Designing a nanobody against a phage RecA-dependent nuclease

A protein surface that mixes charged and nonpolar side chains poses a double problem. A binder must cover the nonpolar groups while offering hydrogen bonds to any charged group it takes out of water. This largely helical site on a phage RecA-dependent nuclease is such a surface, with leucine, isoleucine and aromatic rings set among glutamates and lysines.

Target sequence: MLKSRNVTKEQEQFHDDICQHVGCLACWLEGRFNDYVSVHHIDGRTKPDAHWLVLAPCGNHHQIGSGCEAIHKNKARFVKQYGTEMELYKMQVEILLDKKIHVPERVLSLSGFKA

Starting nanobody (VHH): QVQLQESGGGLVQAGGSLTLSCAVSGLRTNGYSLGWFRQAPGKEREFVAAIVSGDGKTYYTDSVKGRFTISRDNAKNTVFLQMNSLKPEDTAVYYCAAGAVTSVRLVRRPGAYLYWGQGTQVTVSS

Modelled complex:
Amino acid sequence: MLKSRNVTKEQEQFHDDICQHVGCLACWLEGRFNDYVSVHHIDGRTKPDAHWLVLAPCGNHHQIGSGCEAIHKNKARFVKQYGTEMELYKMQVEILLDKKIHVPERVLSLSGFKA
Amino acid sequence: QVQLQESGGGLVQAGGSLTLSCAVSGLRTNGYSLGWFRQAPGKEREFVAAIVSGDGKTYYTDSVKGRFTISRDNAKNTVFLQMNSLKPEDTAVYYCAAGAVTSVRLVRRPGAYLYWGQGTQVTVSS
């Protein structure tokens, strides 16, 4: 098994911030705030930006969910209902900026809020 | 600091027209997706129309296509909804909304919009 990249302190803070202040964006799109979540890597754990490209889905929308709502169980249905992971990533950054929470420059660049 | 303020609602007879306006402050409208939603008593808030950020493409719910037109004036930082051929079923509180959404998948979802106005009542009588 390939070795995961180490998480930096800045990345760890970003992970904490999205879990605490944004939570599950699928729940958010349904009108609920849900911070009972875990970190999900959009593009695996081995690439240079792996620990920046993260979301915080709840169990139901990530892996443990009972139906087609989970990313891992039915990605096409999830995308139709909630958008792509990168669309959610941009929405996550918008929420952090609105709440006046620091967003690392690499995250701003990856999300398309800054070039 | 972002504020959206709707105006232009009121009472109108079926077949009539109204123009809703939404004055926006605290953000530049050309950088955001802009939407109109409506909510009738006892019903869920529903999508009416949107302009997507960037390319400015417009989207409408099927029941208003051909009758309603969403537009914006970025110099005045204002969003409009021109409503023609109004029907009693168009009666609702109309809300203006703004968010950084960039796709057709999300512009119809109320949860994709962070900023909302207080709403303006539109009543269409028979």

Every structure here is modelled, and every binding outcome is a prediction drawn from those models, not a measurement. Residues are numbered sequentially along each chain, not by an antibody scheme.

The starting binder relies on its third complementarity-determining loop, CDR3. Its S103 and R105 meet target E87, while its L106, R109 and G111 lie against the patch formed by target W28, L29 and Q81 to G83. Binder A100, L114 and Y115 cover target E94, I95, D98 and F113. Each step mutates the parent sequence, meaning the best binder so far, and is judged against it.

Step 1. S to Y at position 103, L to H at position 106 and L to R at position 114 give a variant predicted to bind more weakly than the parent sequence. In the parent, S103 hydrogen-bonds to target E87, L106 rests on target L29, Y82 and G83, and L114 lies against target E94, I95 and D98. The variant has no reliable pose. Making both leucines polar and enlarging the serine could spoil the fit, but the effects cannot be separated. The parent is kept.

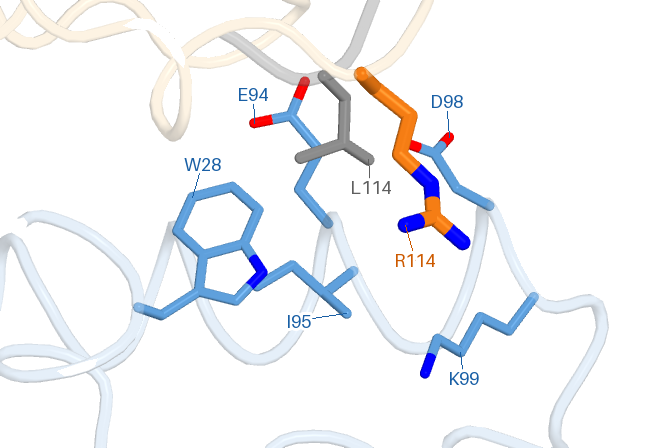
L to R at position 114 near target W28, E94, I95 and D98, with the old side chain gray, the new one orange and target residues blue. These views use one predicted model apiece and draw its polar contacts as dashes; the text follows the consensus of the predictions, so the two can differ.

Step 2. After Y to H at position 32, in CDR1, the binder is expected to show a large gain in affinity. The tyrosine only grazes target E94, and the histidine has no stable contact, so local contacts do not explain the gain. Elsewhere, binder R28 now rests on target L97 and hydrogen-bonds to the backbone of target K114. The smaller ring may let the loop settle differently. This variant becomes the parent sequence.

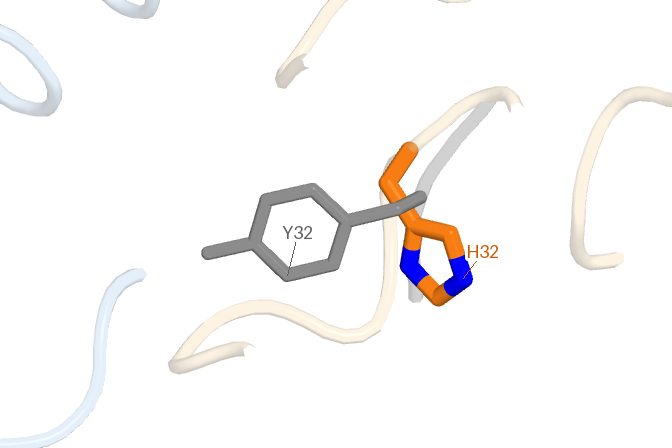
Y to H at position 32, with the old binder laid onto the new pose and no target residue near enough to draw.

Step 3. In silico, T to N at position 102, R to P at position 105 and G to L at position 111 should lower affinity sharply. Binder T102 has no steady contact, and N102 merely brushes target E87. Proline keeps the arginine's contact with target K80 but gives up V79 and the salt bridge to E87. Binder L111 gains packing against target L29, while binder R28 loses its recent contacts. The losses plausibly outweigh the gain, though no single mutation can be blamed. The variant is dropped.

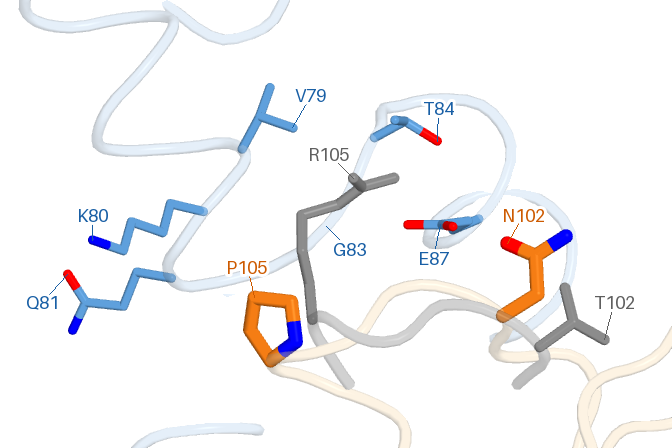
R to P at position 105 and T to N at position 102, with target V79, K80, G83 and E87.

Step 4. With R to P at position 105, R to H at position 109 and G to L at position 111 in place, the target is predicted to be engaged better than by the parent sequence. Binder P105 lies on target K80 and G83, without the salt bridge. Binder H109 keeps the arginine's hydrogen bond to the backbone of target L29, loses that to Q81, and packs against L29. Binder L111 also covers target L29, and its backbone bonds to target W28. The binder's R28 contacts vanish again, but its T102 and S103 gain hydrogen bonds to target E87, perhaps replacing the arginine as partners for that carboxylate. The contrast with step 3 points to H109, the retained T102, or both. All three mutations are carried forward.

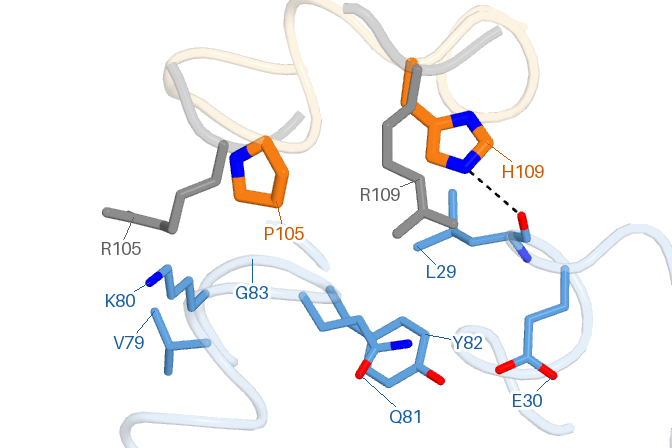
R to P at position 105 and R to H at position 109, with target L29, K80, Q81, Y82 and G83.

Step 5. The variant with L to F at position 111 is computed to bind more weakly than the parent sequence. Phenylalanine preserves the backbone bond to target W28 and extends the packing from target L29 to W28 and G31. The contacts therefore do not explain the loss, although a rigid ring may fit less comfortably than leucine even as it touches more. Leucine stays.

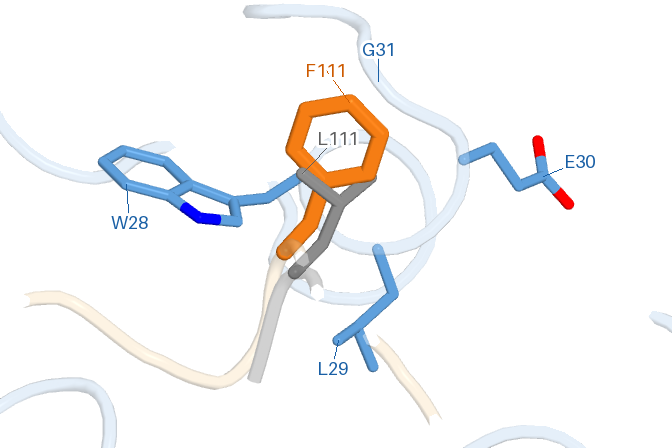
L to F at position 111, with target W28, L29, E30 and G31.

Step 6. After N to E at position 30, S to K at position 103 and L to K at position 106, a large loss in affinity is predicted. Binder N30 has no lasting contact, but S103 bonds to target E87, and binder L106 sits among target L29, Y82, G83 and E87. The variant cannot be placed with confidence. Long, charged lysines probably suit neither role, though the three mutations are not tested apart here. None is kept.

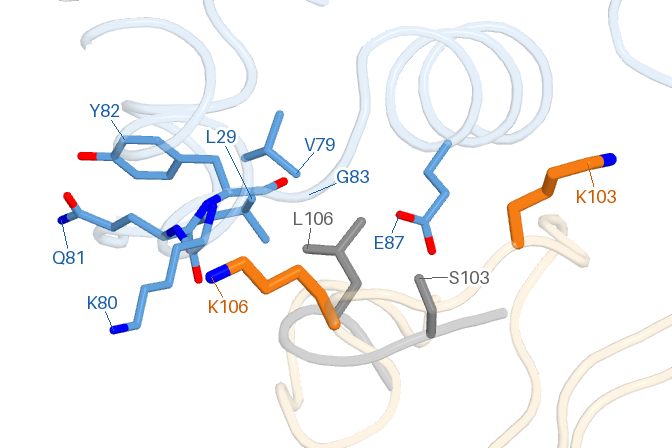
L to K at position 106 and S to K at position 103, laid onto the parent's pose beside target L29, Y82, G83 and E87.

Step 7. In silico, H to Y at position 32, a reversion, should greatly lower affinity. In the current parent, H32 hydrogen-bonds to target E94, whereas the tyrosine variant has no dependable pose. Histidine is thus favored in two sequence backgrounds. Since the bond is absent in step 2, the smaller ring may matter as well as the bond itself. Histidine remains.

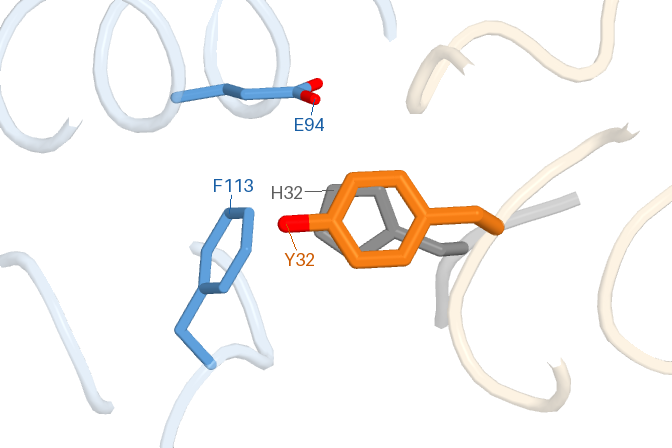
H to Y at position 32, with target E94 and F113.

Step 8. With T to M at position 29, N to F at position 30 and V to K at position 101, modelled binding is far worse than the parent's. Binder T29 and N30 make no steady contact and V101 only skims target E87. The variant's pose is uncertain, so the contacts offer little explanation. The parent sequence is unchanged.

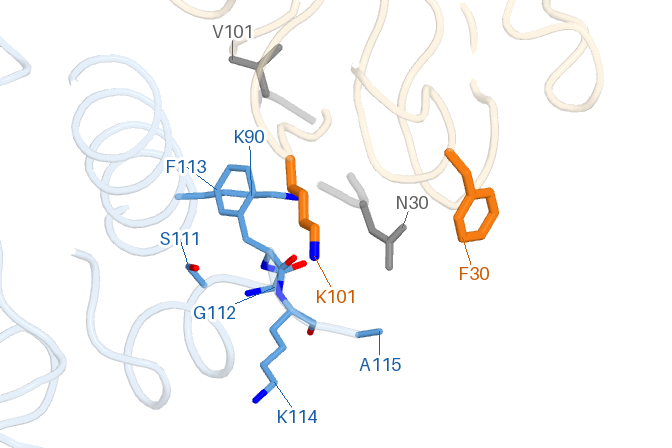
V to K at position 101 and N to F at position 30, laid onto the parent's pose near target K90, F113 and K114.

Step 9. L to D at position 111 yields a variant predicted to bind much more weakly. Leucine covers target L29 while its backbone bonds to target W28, and no trustworthy pose emerges with aspartate. A carboxylate pressed against this nonpolar patch would shed water with little compensation, which is a likely reason for the loss. The mutation is discarded.

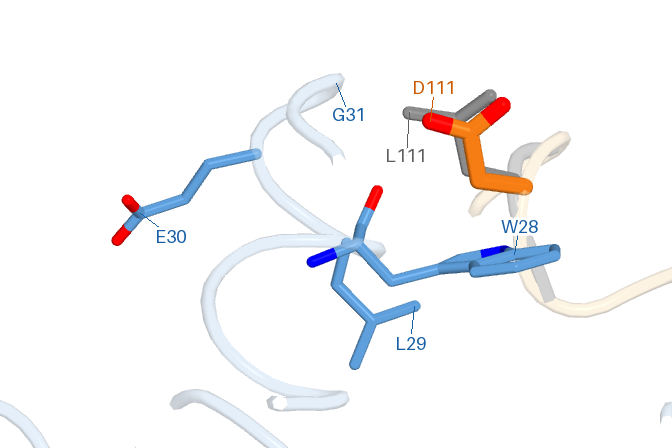
L to D at position 111, laid onto the parent's pose beside target W28, L29 and E30.

Step 10. After G to T at position 99, the binder is expected to gain affinity over the parent sequence. Glycine and threonine alike make only glancing contact with target E94, but binder V101 now packs against target E87. The benefit may be indirect: a branched residue allows fewer backbone conformations than glycine and could steady the base of CDR3. T99 joins the parent sequence.

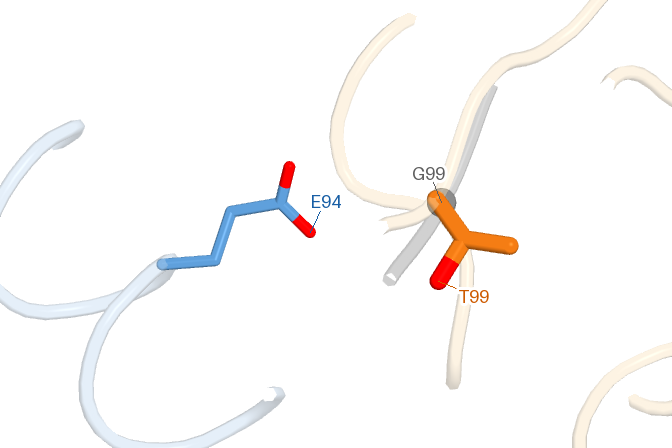
G to T at position 99, with target E94.

Step 11. In silico, T to R at position 102 should reduce affinity steeply. Threonine bonds to target E87 through both its backbone and its hydroxyl. Arginine keeps only the backbone bond and forms no salt bridge, despite its charge. Binder A100 gains contact with target K90, but binder P105 leaves target Y82 and G83, and binder L106 also leaves G83. The long side chain seems to shift the loop, and threonine is retained.

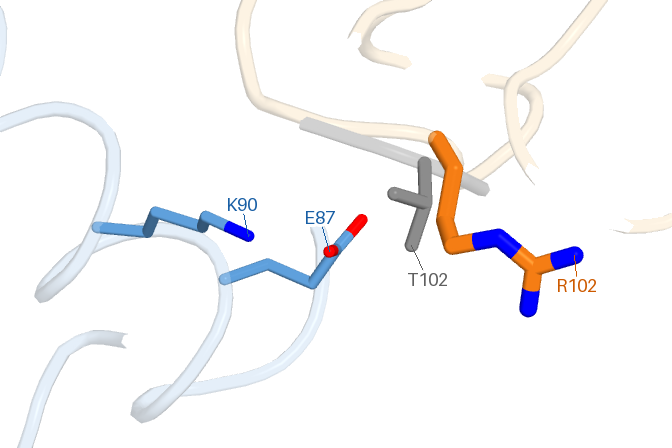
T to R at position 102, with target E87 and K90.

Step 12. With T to Y at position 102 in place, the target is predicted to be held far less well. Tyrosine retains the backbone bond and leans on target E87, but the side-chain hydrogen bond disappears, and binder P105 again loses target Y82 and G83. Packing against this glutamate appears to be a poor substitute for a well-placed hydroxyl. The parent stands.

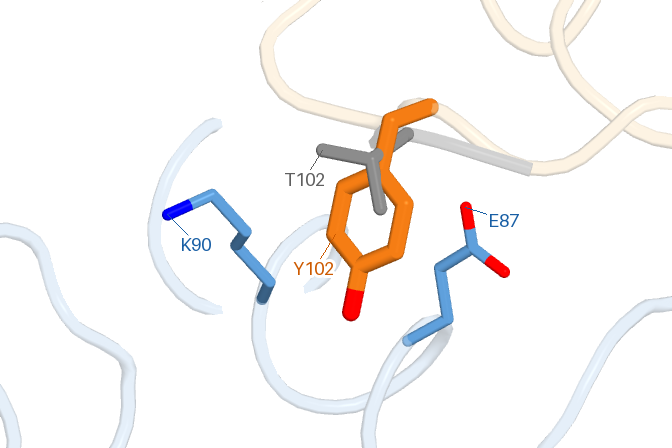
T to Y at position 102, with target E87 and K90.

Step 13. The variant with S to K at position 103 is computed to bind far more weakly than the parent sequence. Serine bonds to target E87 through backbone and side chain, while the lysine variant finds no convincing pose. Short reach and geometry probably count for more here than opposite charge. This mutation, also present in step 6, is thus damaging by itself, and it is set aside.

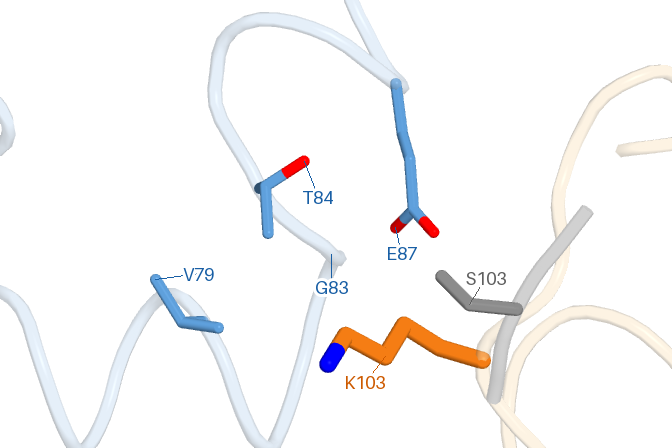
S to K at position 103, with target V79, G83, T84 and E87.

Step 14. After A to W at position 100, V to K at position 101 and L to Y at position 106, predicted affinity falls a long way. In the parent, A100 touches target F113 and its backbone bonds to target E94, while binder V101 rests on target E87 and binder L106 on target L29, Y82, G83 and E87. The variant's placement is unresolved. All three replacements are larger, so crowding is plausible but cannot be assigned to one position. None is carried forward.

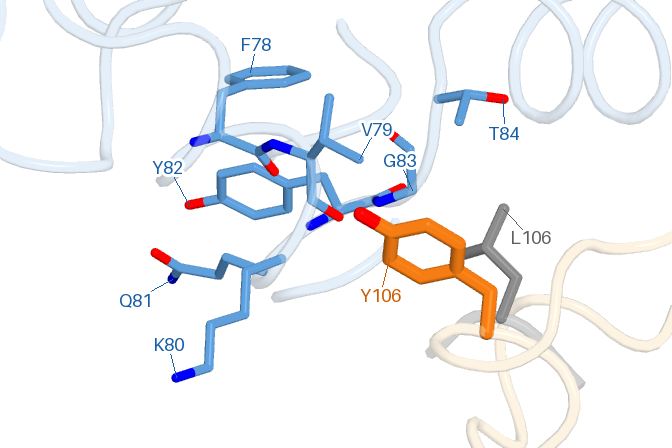
L to Y at position 106, laid onto the parent's pose near target V79, Y82 and G83.

Step 15. In silico, T to G at position 102 should lower affinity greatly. Glycine removes the hydroxyl that bonds to target E87 and frees the backbone, and no reliable pose results. Bulk alone therefore cannot explain the losses at this position. Arginine, tyrosine and glycine all lack a hydroxyl close to the backbone, which suggests that this feature matters. Threonine stays.

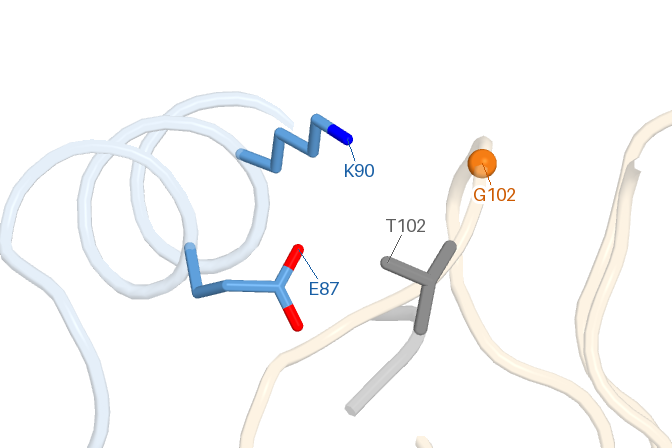
T to G at position 102, laid onto the parent's pose beside target E87 and K90.

Step 16. With L to R at position 114, now made alone, modelled engagement of the target is much poorer. Leucine lies against target E94 and I95, and the arginine variant cannot be positioned reliably. Although target E94 and D98 offer negative charge nearby, the position apparently depends on nonpolar packing. The parent is kept.

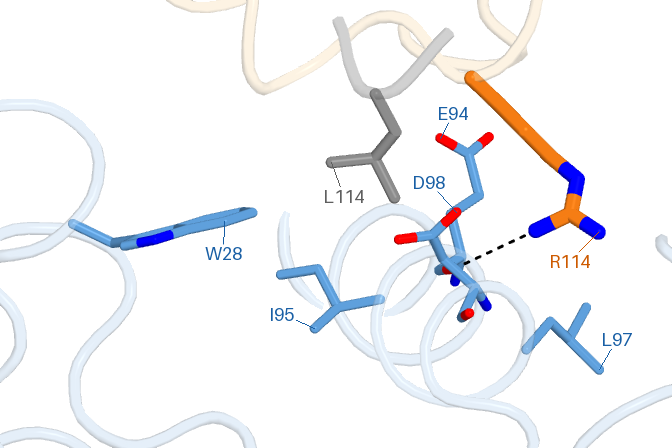
L to R at position 114, with target W28, E94, I95 and D98.

Step 17. H to R at position 109 restores the starting residue, and the variant is predicted to bind much more weakly. Arginine keeps the hydrogen bond and packing at target L29, adds a bond to the backbone of target Q81, and touches Y82. Binder A100 also gains target K90. However, binder P105 loses target Y82 and G83, and binder L106 loses target E87. The arginine's extra contacts may come at the expense of its neighbours' fit, and histidine is retained.

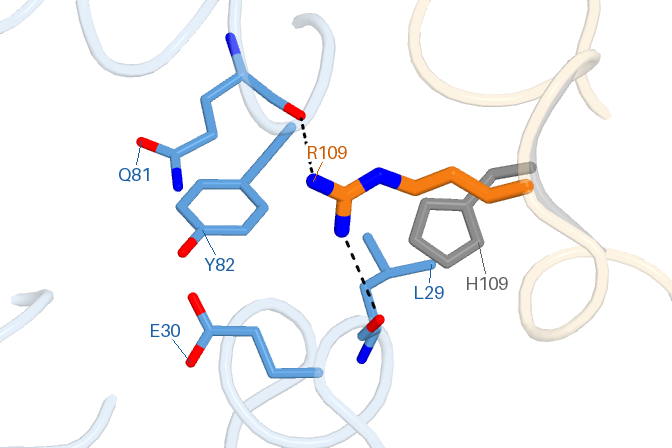
H to R at position 109, with target L29, E30, Q81 and Y82.

Step 18. After L to T at position 114, the binder is expected to show a large loss in affinity. The parent's leucine reaches target E94 and I95, whereas the threonine variant has no well-defined pose. Together with step 16, this suggests that neither a short polar side chain nor a long charged one replaces leucine's nonpolar surface. The mutation is not adopted.

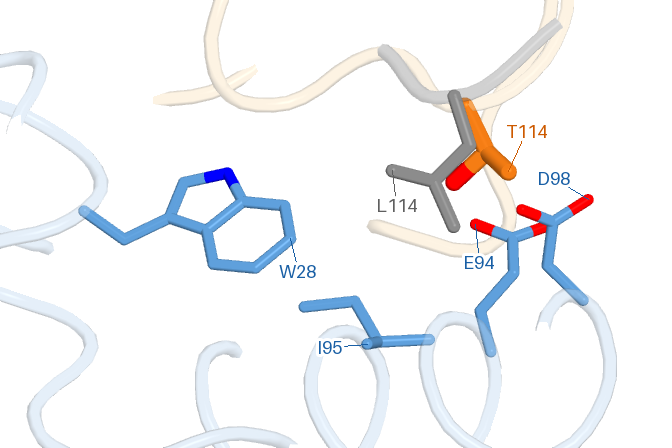
L to T at position 114, laid onto the parent's pose near target W28, E94, I95 and D98.

The best design overall is the one made in step 10. It carries Y to H at position 32, G to T at position 99, R to P at position 105, R to H at position 109 and G to L at position 111. Its interface is modelled with confidence, and it is predicted to bind far better than the starting nanobody.

Final sequence: QVQLQESGGGLVQAGGSLTLSCAVSGLRTNGHSLGWFRQAPGKEREFVAAIVSGDGKTYYTDSVKGRFTISRDNAKNTVFLQMNSLKPEDTAVYYCAATAVTSVPLVRHPLAYLYWGQGTQVTVSS

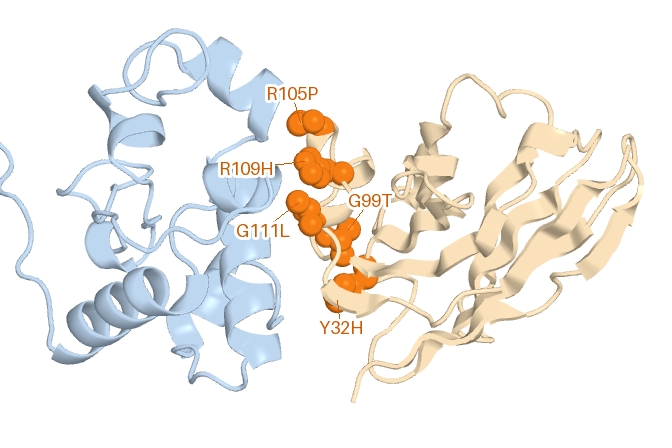
The whole final complex, with the target pale blue, the binder pale orange and the side chains that differ from the start as orange spheres.

The predictions favor a binder that meets this target's glutamates with compact hydrogen-bonding groups. Binder T102 and S103 hold target E87 through hydroxyls and backbone, while binder H32 and the backbone of A100 engage target E94. Threonine is preferred to glycine at binder position 99, possibly because it supports the loop.

Around these polar contacts, the predictions favor moderately sized packing groups: leucine at binder position 111 against target W28 and L29, histidine at 109 against target L29, and leucine at 114 against target E94 and I95. Binder P105 and L106 cover target Y82 and G83, although neither position is tested alone. The changes to avoid are long positive side chains at binder positions 102, 103, 109 and 114, tyrosine at 32, loss of the short hydroxyl at 102, aspartate or phenylalanine at 111, and a small polar residue at 114. On this surface, predicted binding appears to depend more on the fit of the whole loop than on opposite charges or added contacts at any one residue.